# Antibody substitutions against a PadR family regulator

An arginine stands beside a second arginine on a helix of the target, a PadR family transcriptional regulator from an Acidobacteriota bacterium. The same site includes an acidic stretch and several nonpolar side chains, so a binder has varied chemistry to match.

Target sequence: MTHGKTSFTPGTPLPDHWFHILLALADDNRHGLGIIQEVTAQTDGHIQIWPGMLYLALKRMTDDGLVAETEPPMGFVAGGGRPRFYRITPLGRRACKTEADRHARLVNAARAKRILTRNL

Starting antibody Fv: VH: QVQLVQSGAEVKKPGASVKVSCKAFGYSFRWYFMHWVRQAPGQGLEWVGWINPATGSTKYAQKFQGRVTMTRDTSISTAYMELSRLRSDDTAVYYCARADYNPDSDWLDVWGQGTMVTVSS VL: DIQMTQSPSSVSASVGDRVTIACRASQDIDNALNWYQQRPGKAPQLLIYAASKLQSGVPSRFSGSGSGTDFTLTINSLQPEDFATYYCQQEYNVLWTFGGGTKLEIK

Computed backbone of the complex, before any changes:
Amino acid sequence: MTHGKTSFTPGTPLPDHWFHILLALADDNRHGLGIIQEVTAQTDGHIQIWPGMLYLALKRMTDDGLVAETEPPMGFVAGGGRPRFYRITPLGRRACKTEADRHARLVNAARAKRILTRNL
Amino acid sequence: QVQLVQSGAEVKKPGASVKVSCKAFGYSFRWYFMHWVRQAPGQGLEWVGWINPATGSTKYAQKFQGRVTMTRDTSISTAYMELSRLRSDDTAVYYCARADYNPDSDWLDVWGQGTMVTVSS
Amino acid sequence: DIQMTQSPSSVSASVGDRVTIACRASQDIDNALNWYQQRPGKAPQLLIYAASKLQSGVPSRFSGSGSGTDFTLTINSLQPEDFATYYCQQEYNVLWTFGGGTKLEIK
Repeated sequence: MTHGKTSFTPGTPLPDHWFHILLALADDNRHGLGIIQEVTAQTDGHIQIWPGMLYLALKRMTDDGLVAETEPPMGFVAGGGRPRFYRITPLGRRACKTEADRHARLVNAARAKRILTRNL
Repeated sequence: QVQLVQSGAEVKKPGASVKVSCKAFGYSFRWYFMHWVRQAPGQGLEWVGWINPATGSTKYAQKFQGRVTMTRDTSISTAYMELSRLRSDDTAVYYCARADYNPDSDWLDVWGQGTMVTVSS
Repeated sequence: DIQMTQSPSSVSASVGDRVTIACRASQDIDNALNWYQQRPGKAPQLLIYAASKLQSGVPSRFSGSGSGTDFTLTINSLQPEDFATYYCQQEYNVLWTFGGGTKLEIK
């Protein structure tokens, strides 16, 4: 059953690392190292995706239409070659929004249950 | 000039298979999804599926799952759609169409001329 | 999955008329809705994407509106070349679907 958990189905929760990858691609196209760096930056180092995990996720997300390979920026040069760049697709952007909304509802529930404290 | 050129009309018997080709000109074939859409005579448009030319990955409408296979050859910028176990109600014009995009939207901006597939006894 | 229902299935109108064509989705599709025009014997051509945005080269007499489940294509001051069949199409999920079409005929 584990293989079915990583496929995208509309309306179901995304794996946490897929959400972080989509968010990292929401404002810019990035190559693999760039995605890793952005996920690290946007989570203050708390989430670090190693390359093997990233490329497996990118393959599955590409197969599900959430991301796609895209043309590298003009003039981009990285050491021994031109890396693959990825873009978020419109479907991927909607999936990312749905997941972000789900997290927002959990934060609201945590406040209502006094797990999070508010000073107003 | 962005253009999609499809293979010629086909006449098939029930139970046979057909493979339609779609050659792309004037753009970088691997960066844009290719869709297939069919239209039975006098009927509306029906989405068949898409292929990602960069990876070969595909999605098909449920109606065609198990009977359609989409492939591509990036070296000649050509997409293919094969439909098997043909029935008379598969008689239609089959279009390929390129999906253009921006960060928020996808749409079919360039269409091939269509390939008539006739299935008759 | 997502069913797109167009109405009416056909409409008769005269040059200069205003025509409105409706498209309804079986679920909320945000603004992920495209409109296509198909003239007889021709491949479809994109008119509008993202529910309301005109494709380059499309005359301004065409407009689209709506979000969620209910969408409208409006053609102001019909011209002879506008007599065609119009299709809506959703791109909200990975499985795309078209509406059944609305044939616009000369009265």

VH and VL mark the binder's heavy and light variable domains, each numbered sequentially, and residues without either label are the target's. All structures and outcomes here are computed, and none is confirmed by experiment. Each variant is built on the best design so far, called the parent.

## VH S105N

VH Ser105 lies in CDR-H3, with unknown contacts because the starting design cannot be placed reliably on the target. The predicted effect of S105N on binding is strongly favorable, and the variant becomes the parent.

The complex now has a defined arrangement, with VH Asn105 just grazing Pro90. So faint a contact hardly explains the gain, which may come from the loop's shape.

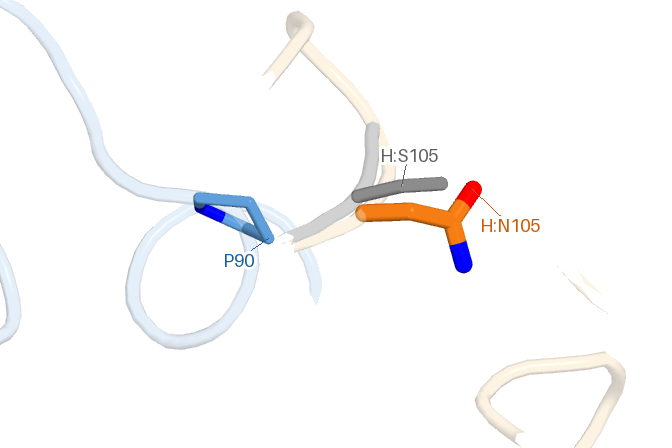
VH S105N near Pro90, with the old side chain gray, the new one orange and the target blue. In every panel, a dashed line is a polar contact in that particular model; a bond that most other predictions lack is treated as absent in the text.

## VH P103G and VL Y92F

VH Pro103 in CDR-H3 makes a backbone hydrogen bond to Arg93. VL Tyr92 in CDR-L3 makes one to Arg94 and also rests against it. Against the parent, this variant loses on predicted affinity.

Those contacts all survive. Glycine may loosen the loop, or the tyrosine hydroxyl may matter indirectly.

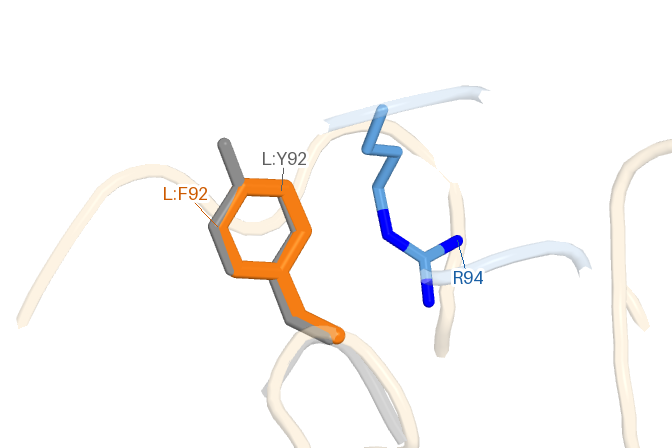
VL Y92F beside Arg94.

## VH P103D and VL V94I

Aspartate replaces VH Pro103 at Arg93, and isoleucine replaces VL Val94, which lies against Leu91. What follows for modelled binding is severe impairment.

The binder no longer has a reliable placement, so no contacts reveal which substitution is responsible.

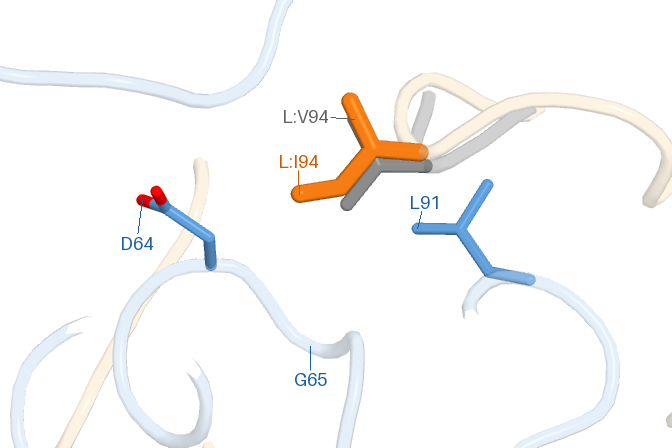
VL V94I with Asp64, Gly65 and Leu91.

## VH D106E and VL N93G

VH Asp106 in CDR-H3 sits against Pro90, while VL Asn93 in CDR-L3 only brushes Leu91. The pair seems to enhance predicted affinity greatly, and both are carried forward.

The new residues keep these contacts. Nearby, VL Val94 gains Phe8 and Pro10, while VH Arg30 loses its salt bridge to Glu69. Glycine may let CDR-L3 settle onto that nonpolar patch, though neither substitution can be credited alone.

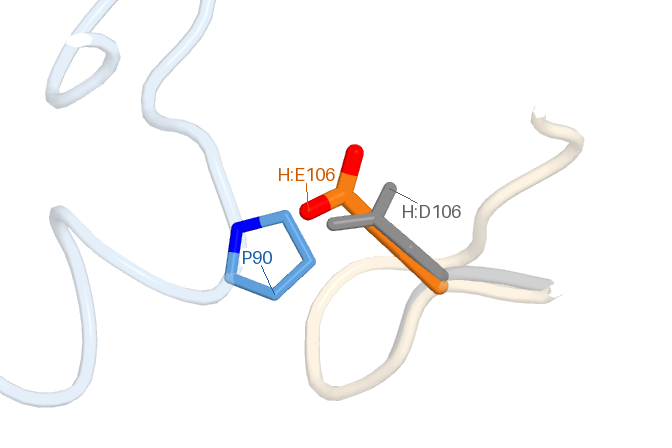
VH D106E beside Pro90.

## VH P103K

Lysine replaces VH Pro103, whose contact is the backbone bond to Arg93. The computed call on binding is neutral, and the parent stays.

VH Lys103 keeps the bond and leans on Arg93, and the VH Arg30 bridge to Glu69 returns. Neighboring positive charges may offset the added contacts.

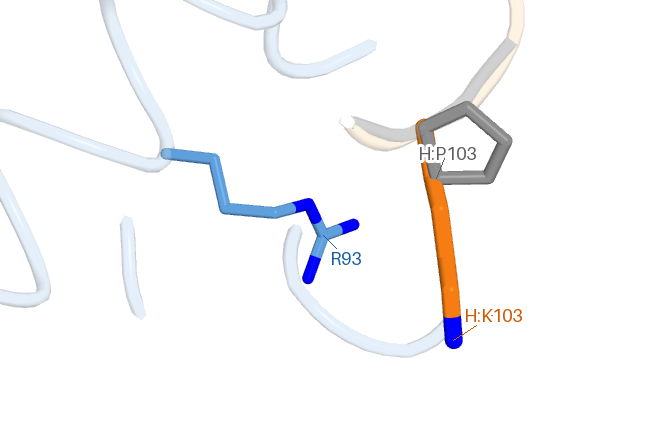
VH P103K beside Arg93.

## VH W31K and VH P103V

VH Trp31 in CDR-H1 lies across Glu69, Thr70 and Glu71, and VH Pro103 bonds to Arg93. This variant loses heavily to the parent on predicted affinity.

VH Val103 keeps the backbone bond and VH Arg30 regains Glu69, but VH Lys31 finds no lasting contact despite the glutamates. Losing the broad indole ring is the likelier cause.

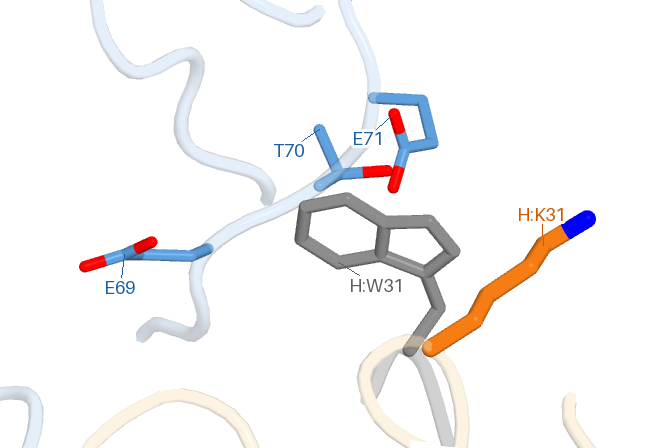
VH W31K with Glu69, Thr70 and Glu71.

## VH T55A and VL Y92W

VH Thr55 in CDR-H2 contacts Thr62 and Glu69, and VL Tyr92 lies against Arg94. With both substitutions, modelled binding is enhanced, making this the new parent.

VH Ala55 only skims Thr62, while VL Trp92 keeps both the packing and the backbone bond at Arg94. A larger ring may cover arginine's flat, charged end better, although the alanine could also contribute.

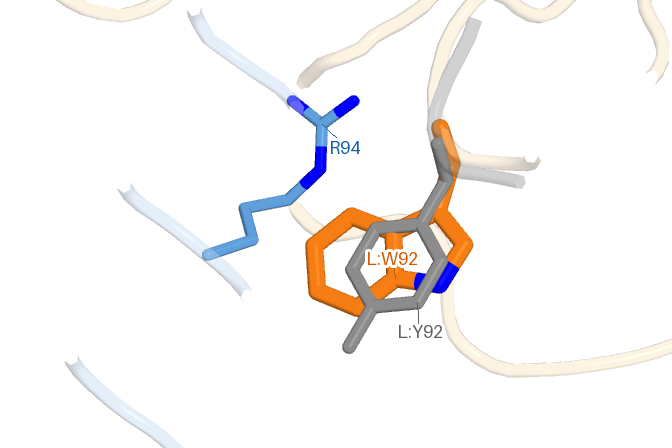
VL Y92W beside Arg94.

## VH N52S and VH D104M

VH Asn52 in CDR-H2 lightly touches Thr62 and Ala68, and VH Asp104 in CDR-H3 forms a salt bridge with Arg93. The substitutions seem to leave predicted affinity intact, and neither is kept.

VH Ser52 has no stable contact, and VH Met104 rests on Arg93. VH Trp31 also reaches Pro72, and VH Ser57 settles against Thr62 and Asp63. Added packing may make up for the lost bridge.

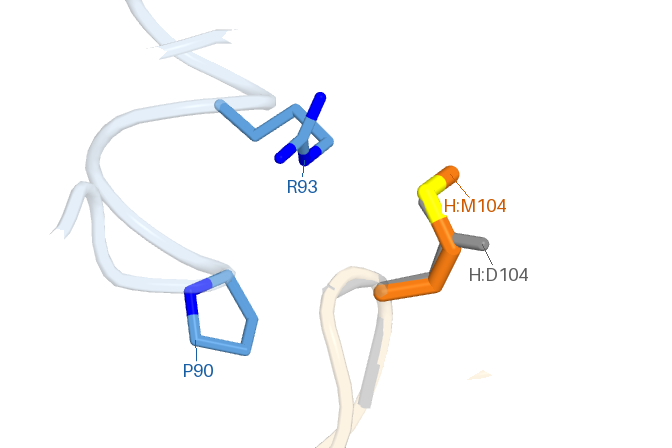
VH D104M with Pro90 and Arg93.

## VH W31K and VH W50S

VH Trp31 covers Glu69 through Glu71, and VH Trp50 in CDR-H2 sits over Gly65. The predicted effect of replacing both is strongly unfavorable.

VH Lys31 merely grazes Thr70 and Glu71, and VH Ser50 loses steady contact. Some contacts form elsewhere, but the VH Ser57 hydrogen bond to Asp63, the VH Lys59 salt bridge to Asp64 and the VL Val94 contact with Phe8 disappear. Removing two large rings probably unsettles the wider interface.

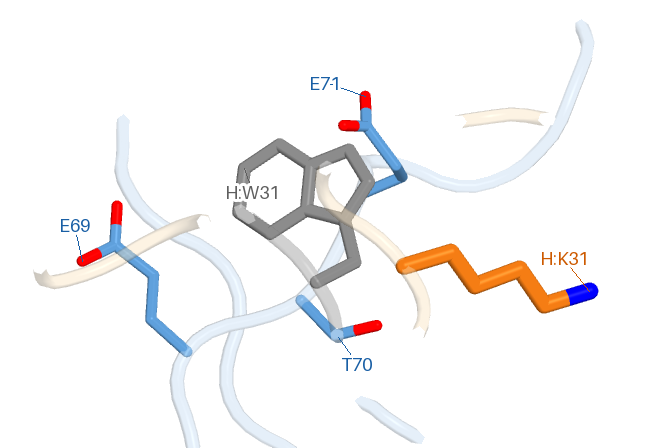
VH W31K beside Glu69, Thr70 and Glu71.

## VH P103K again

In the current parent, VH Pro103 still bonds to Arg93 through the backbone. The lysine variant ties on predicted affinity and is set aside.

It again keeps the bond and adds packing against Arg93, apparently to little benefit.

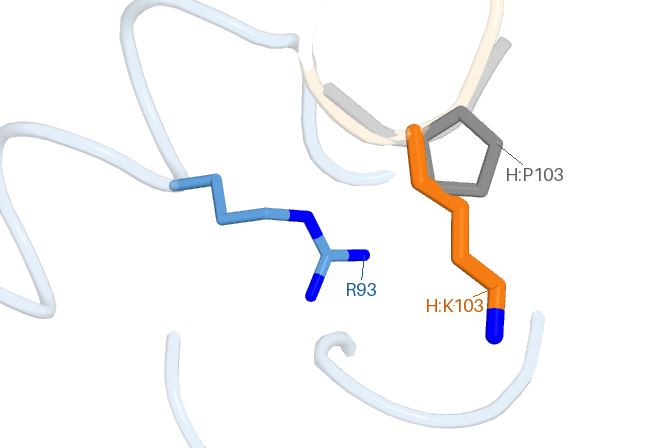
VH P103K next to Arg93.

## VL A32E

Glutamate replaces VL Ala32, a CDR-L1 residue that scarcely reaches Arg94. What follows for modelled binding is impairment.

VL Glu32 forms a salt bridge with Arg94, but VH Ser57 trades its Asp63 hydrogen bond for packing, and VH Lys59 stops packing against Asp64. The new charge pair may not repay these shifts and the cost of stripping water from glutamate.

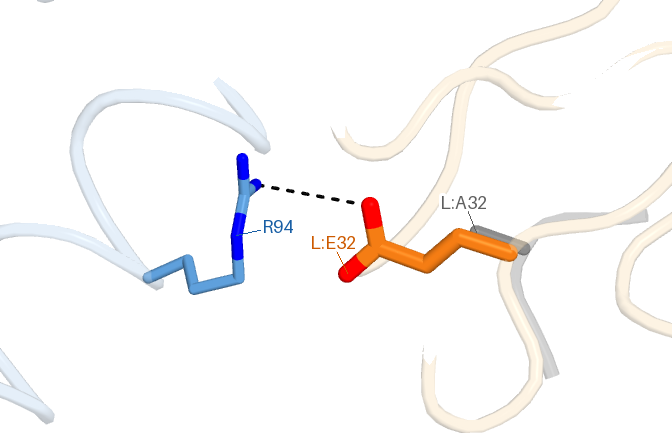
VL A32E beside Arg94.

## VH A54R

VH Ala54 in CDR-H2 makes only glancing contact with Glu69. Arginine seems to leave predicted affinity unchanged, so the parent stands.

VH Arg54 lies against Glu69 and forms a salt bridge with it, but also approaches Arg84. Attraction and repulsion plausibly cancel.

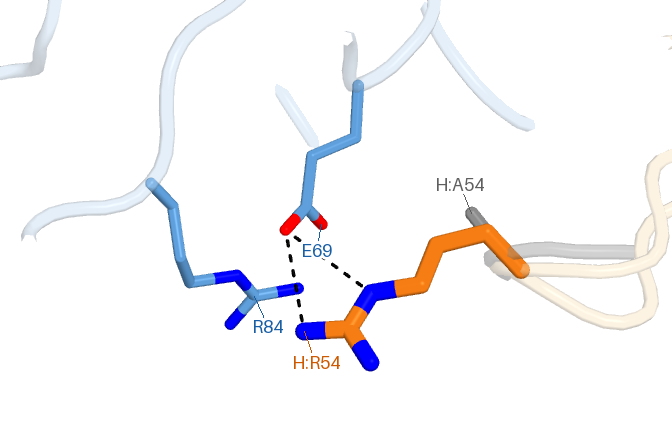
VH A54R with Glu69 and Arg84.

## VH N52L and VH E106Y

VH Asn52 brushes Thr62 and Ala68, and VH Glu106 rests on Pro90. The computed call on binding for this pair is unfavorable.

VH Leu52 fits against Ala68 and VH Tyr106 keeps Pro90. However, the VH Asp104 bridge to Arg93 is lost, as is packing by VH Lys59 on Asp64 and VL Val94 on Pro10. The new side chains may nudge the binder out of position.

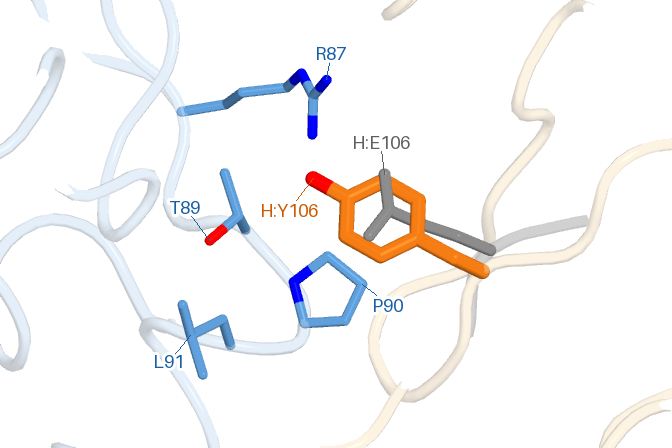
VH E106Y with Arg87, Thr89, Pro90 and Leu91.

## VH W31S

Serine replaces VH Trp31, which spans Glu69, Thr70 and Glu71. Against the parent, the variant loses by a wide margin on predicted affinity.

VH Ser31 hydrogen bonds to Glu71, while VH Ser57 loses its bond to Asp63 and VL Val94 loses Pro10. This substitution isolates the tryptophan, and suggests that a small polar contact cannot replace its broad surface.

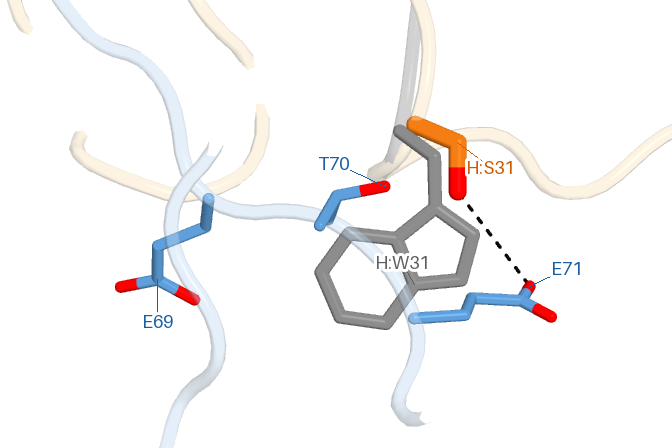
VH W31S with Glu69, Thr70 and Glu71.

## VH P103Q and VL V94I

VH Pro103 bonds to Arg93, and VL Val94 nestles among Phe8, Pro10 and Leu91. Changing both has no net effect on modelled binding, and the parent stays.

VL Ile94 keeps the same partners. VH Gln103 keeps the bond and adds packing on Arg93, although VH Asp104 loses its bridge. Isoleucine is tolerated here, so its earlier poor showing may reflect VH P103D or the different parent.

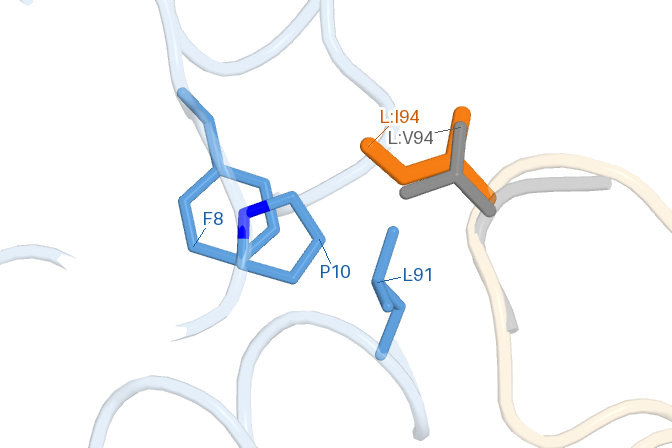
VL V94I with Phe8, Pro10 and Leu91.

## VH Y101M and VH N105M

In CDR-H3, VH Tyr101 lies against Arg87 and VH Asn105 grazes Pro90. The two methionines seem to diminish predicted affinity sharply.

VH Met101 reaches Arg87, Thr89 and Pro90, and VH Met105 still skims Pro90, but VH Glu106 loses that proline. The cause could be the missing ring at Arg87, an altered loop shape or both.

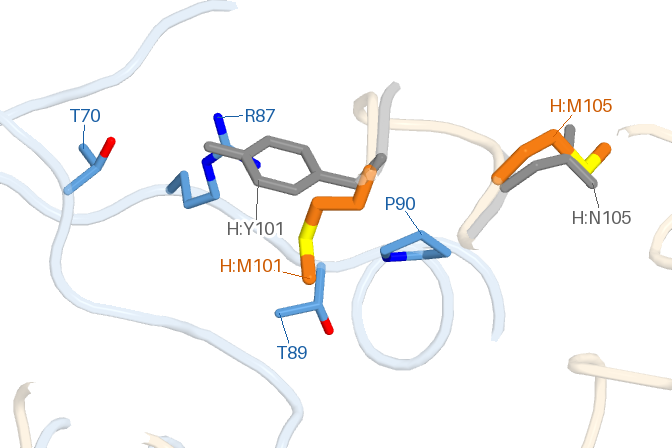
VH Y101M and VH N105M with Thr70, Arg87, Thr89 and Pro90.

## VH W50Y and VH P103E

VH Trp50 covers Gly65, and VH Pro103 bonds to Arg93. This variant ties with the parent on predicted affinity and is not kept.

VH Tyr50 only just reaches Gly65, VH Glu103 keeps the backbone bond, and VH Ser57 loses its bond to Asp63. A smaller aromatic ring appears adequate, at least in this pairing.

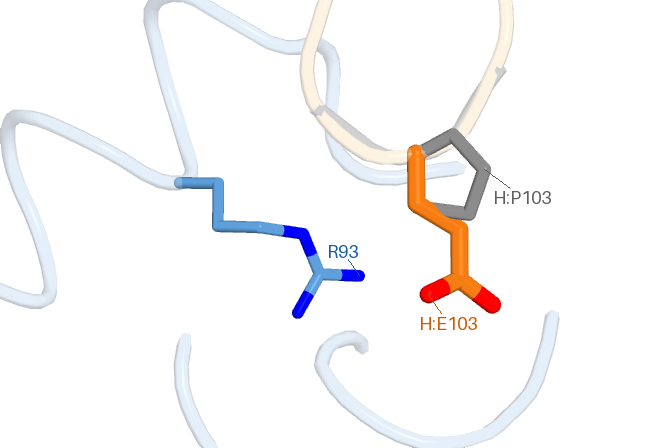
VH P103E beside Arg93.

## What this target wants

The best design carries VH T55A, S105N and D106E with VL Y92W and N93G. Its predicted binding is far better than the start's, and its interface is modelled with confidence.

Final sequence: VH: QVQLVQSGAEVKKPGASVKVSCKAFGYSFRWYFMHWVRQAPGQGLEWVGWINPAAGSTKYAQKFQGRVTMTRDTSISTAYMELSRLRSDDTAVYYCARADYNPDNEWLDVWGQGTMVTVSS VL: DIQMTQSPSSVSASVGDRVTIACRASQDIDNALNWYQQRPGKAPQLLIYAASKLQSGVPSRFSGSGSGTDFTLTINSLQPEDFATYYCQQEWGVLWTFGGGTKLEIK

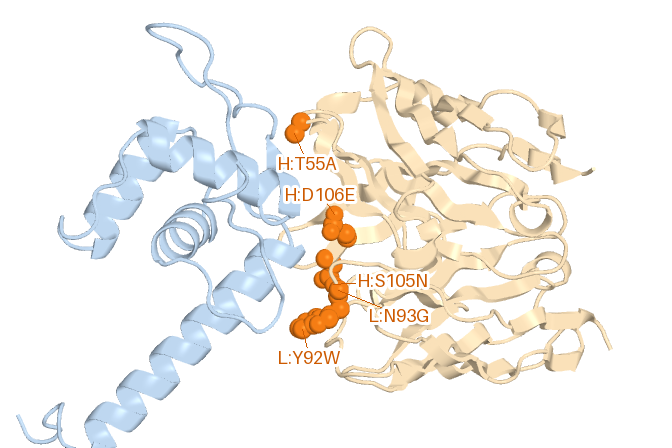
The final complex, with the target pale blue, the binder pale orange and side chains that differ from the start as orange spheres.

The predictions favor broad aromatic surfaces, most clearly VH Trp31 across Glu69 to Glu71. They also support VL Trp92 at Arg94 and VH Tyr101 at Arg87, though only through paired substitutions. VH Phe33 covers Ala68, VH Trp50 covers Gly65, and a branched nonpolar residue at VL 94 suits Phe8, Pro10 and Leu91.

In CDR-H3, the predictions favor VH Asn105, with VH Glu106 against Pro90. VH 103 bonds through the backbone and accepts proline or several long polar side chains, whereas variants with glycine, aspartate or valine there fare worse, each alongside another substitution.

Salt bridges join VH Lys59 to Asp64, VH Asp104 to Arg93 and VL Glu91 to Arg94, but extra ones from VL 32 or VH 54 bring no predicted gain. Above all, the predictions argue against trading the ring of VH Trp31 for a charge or a hydrogen bond.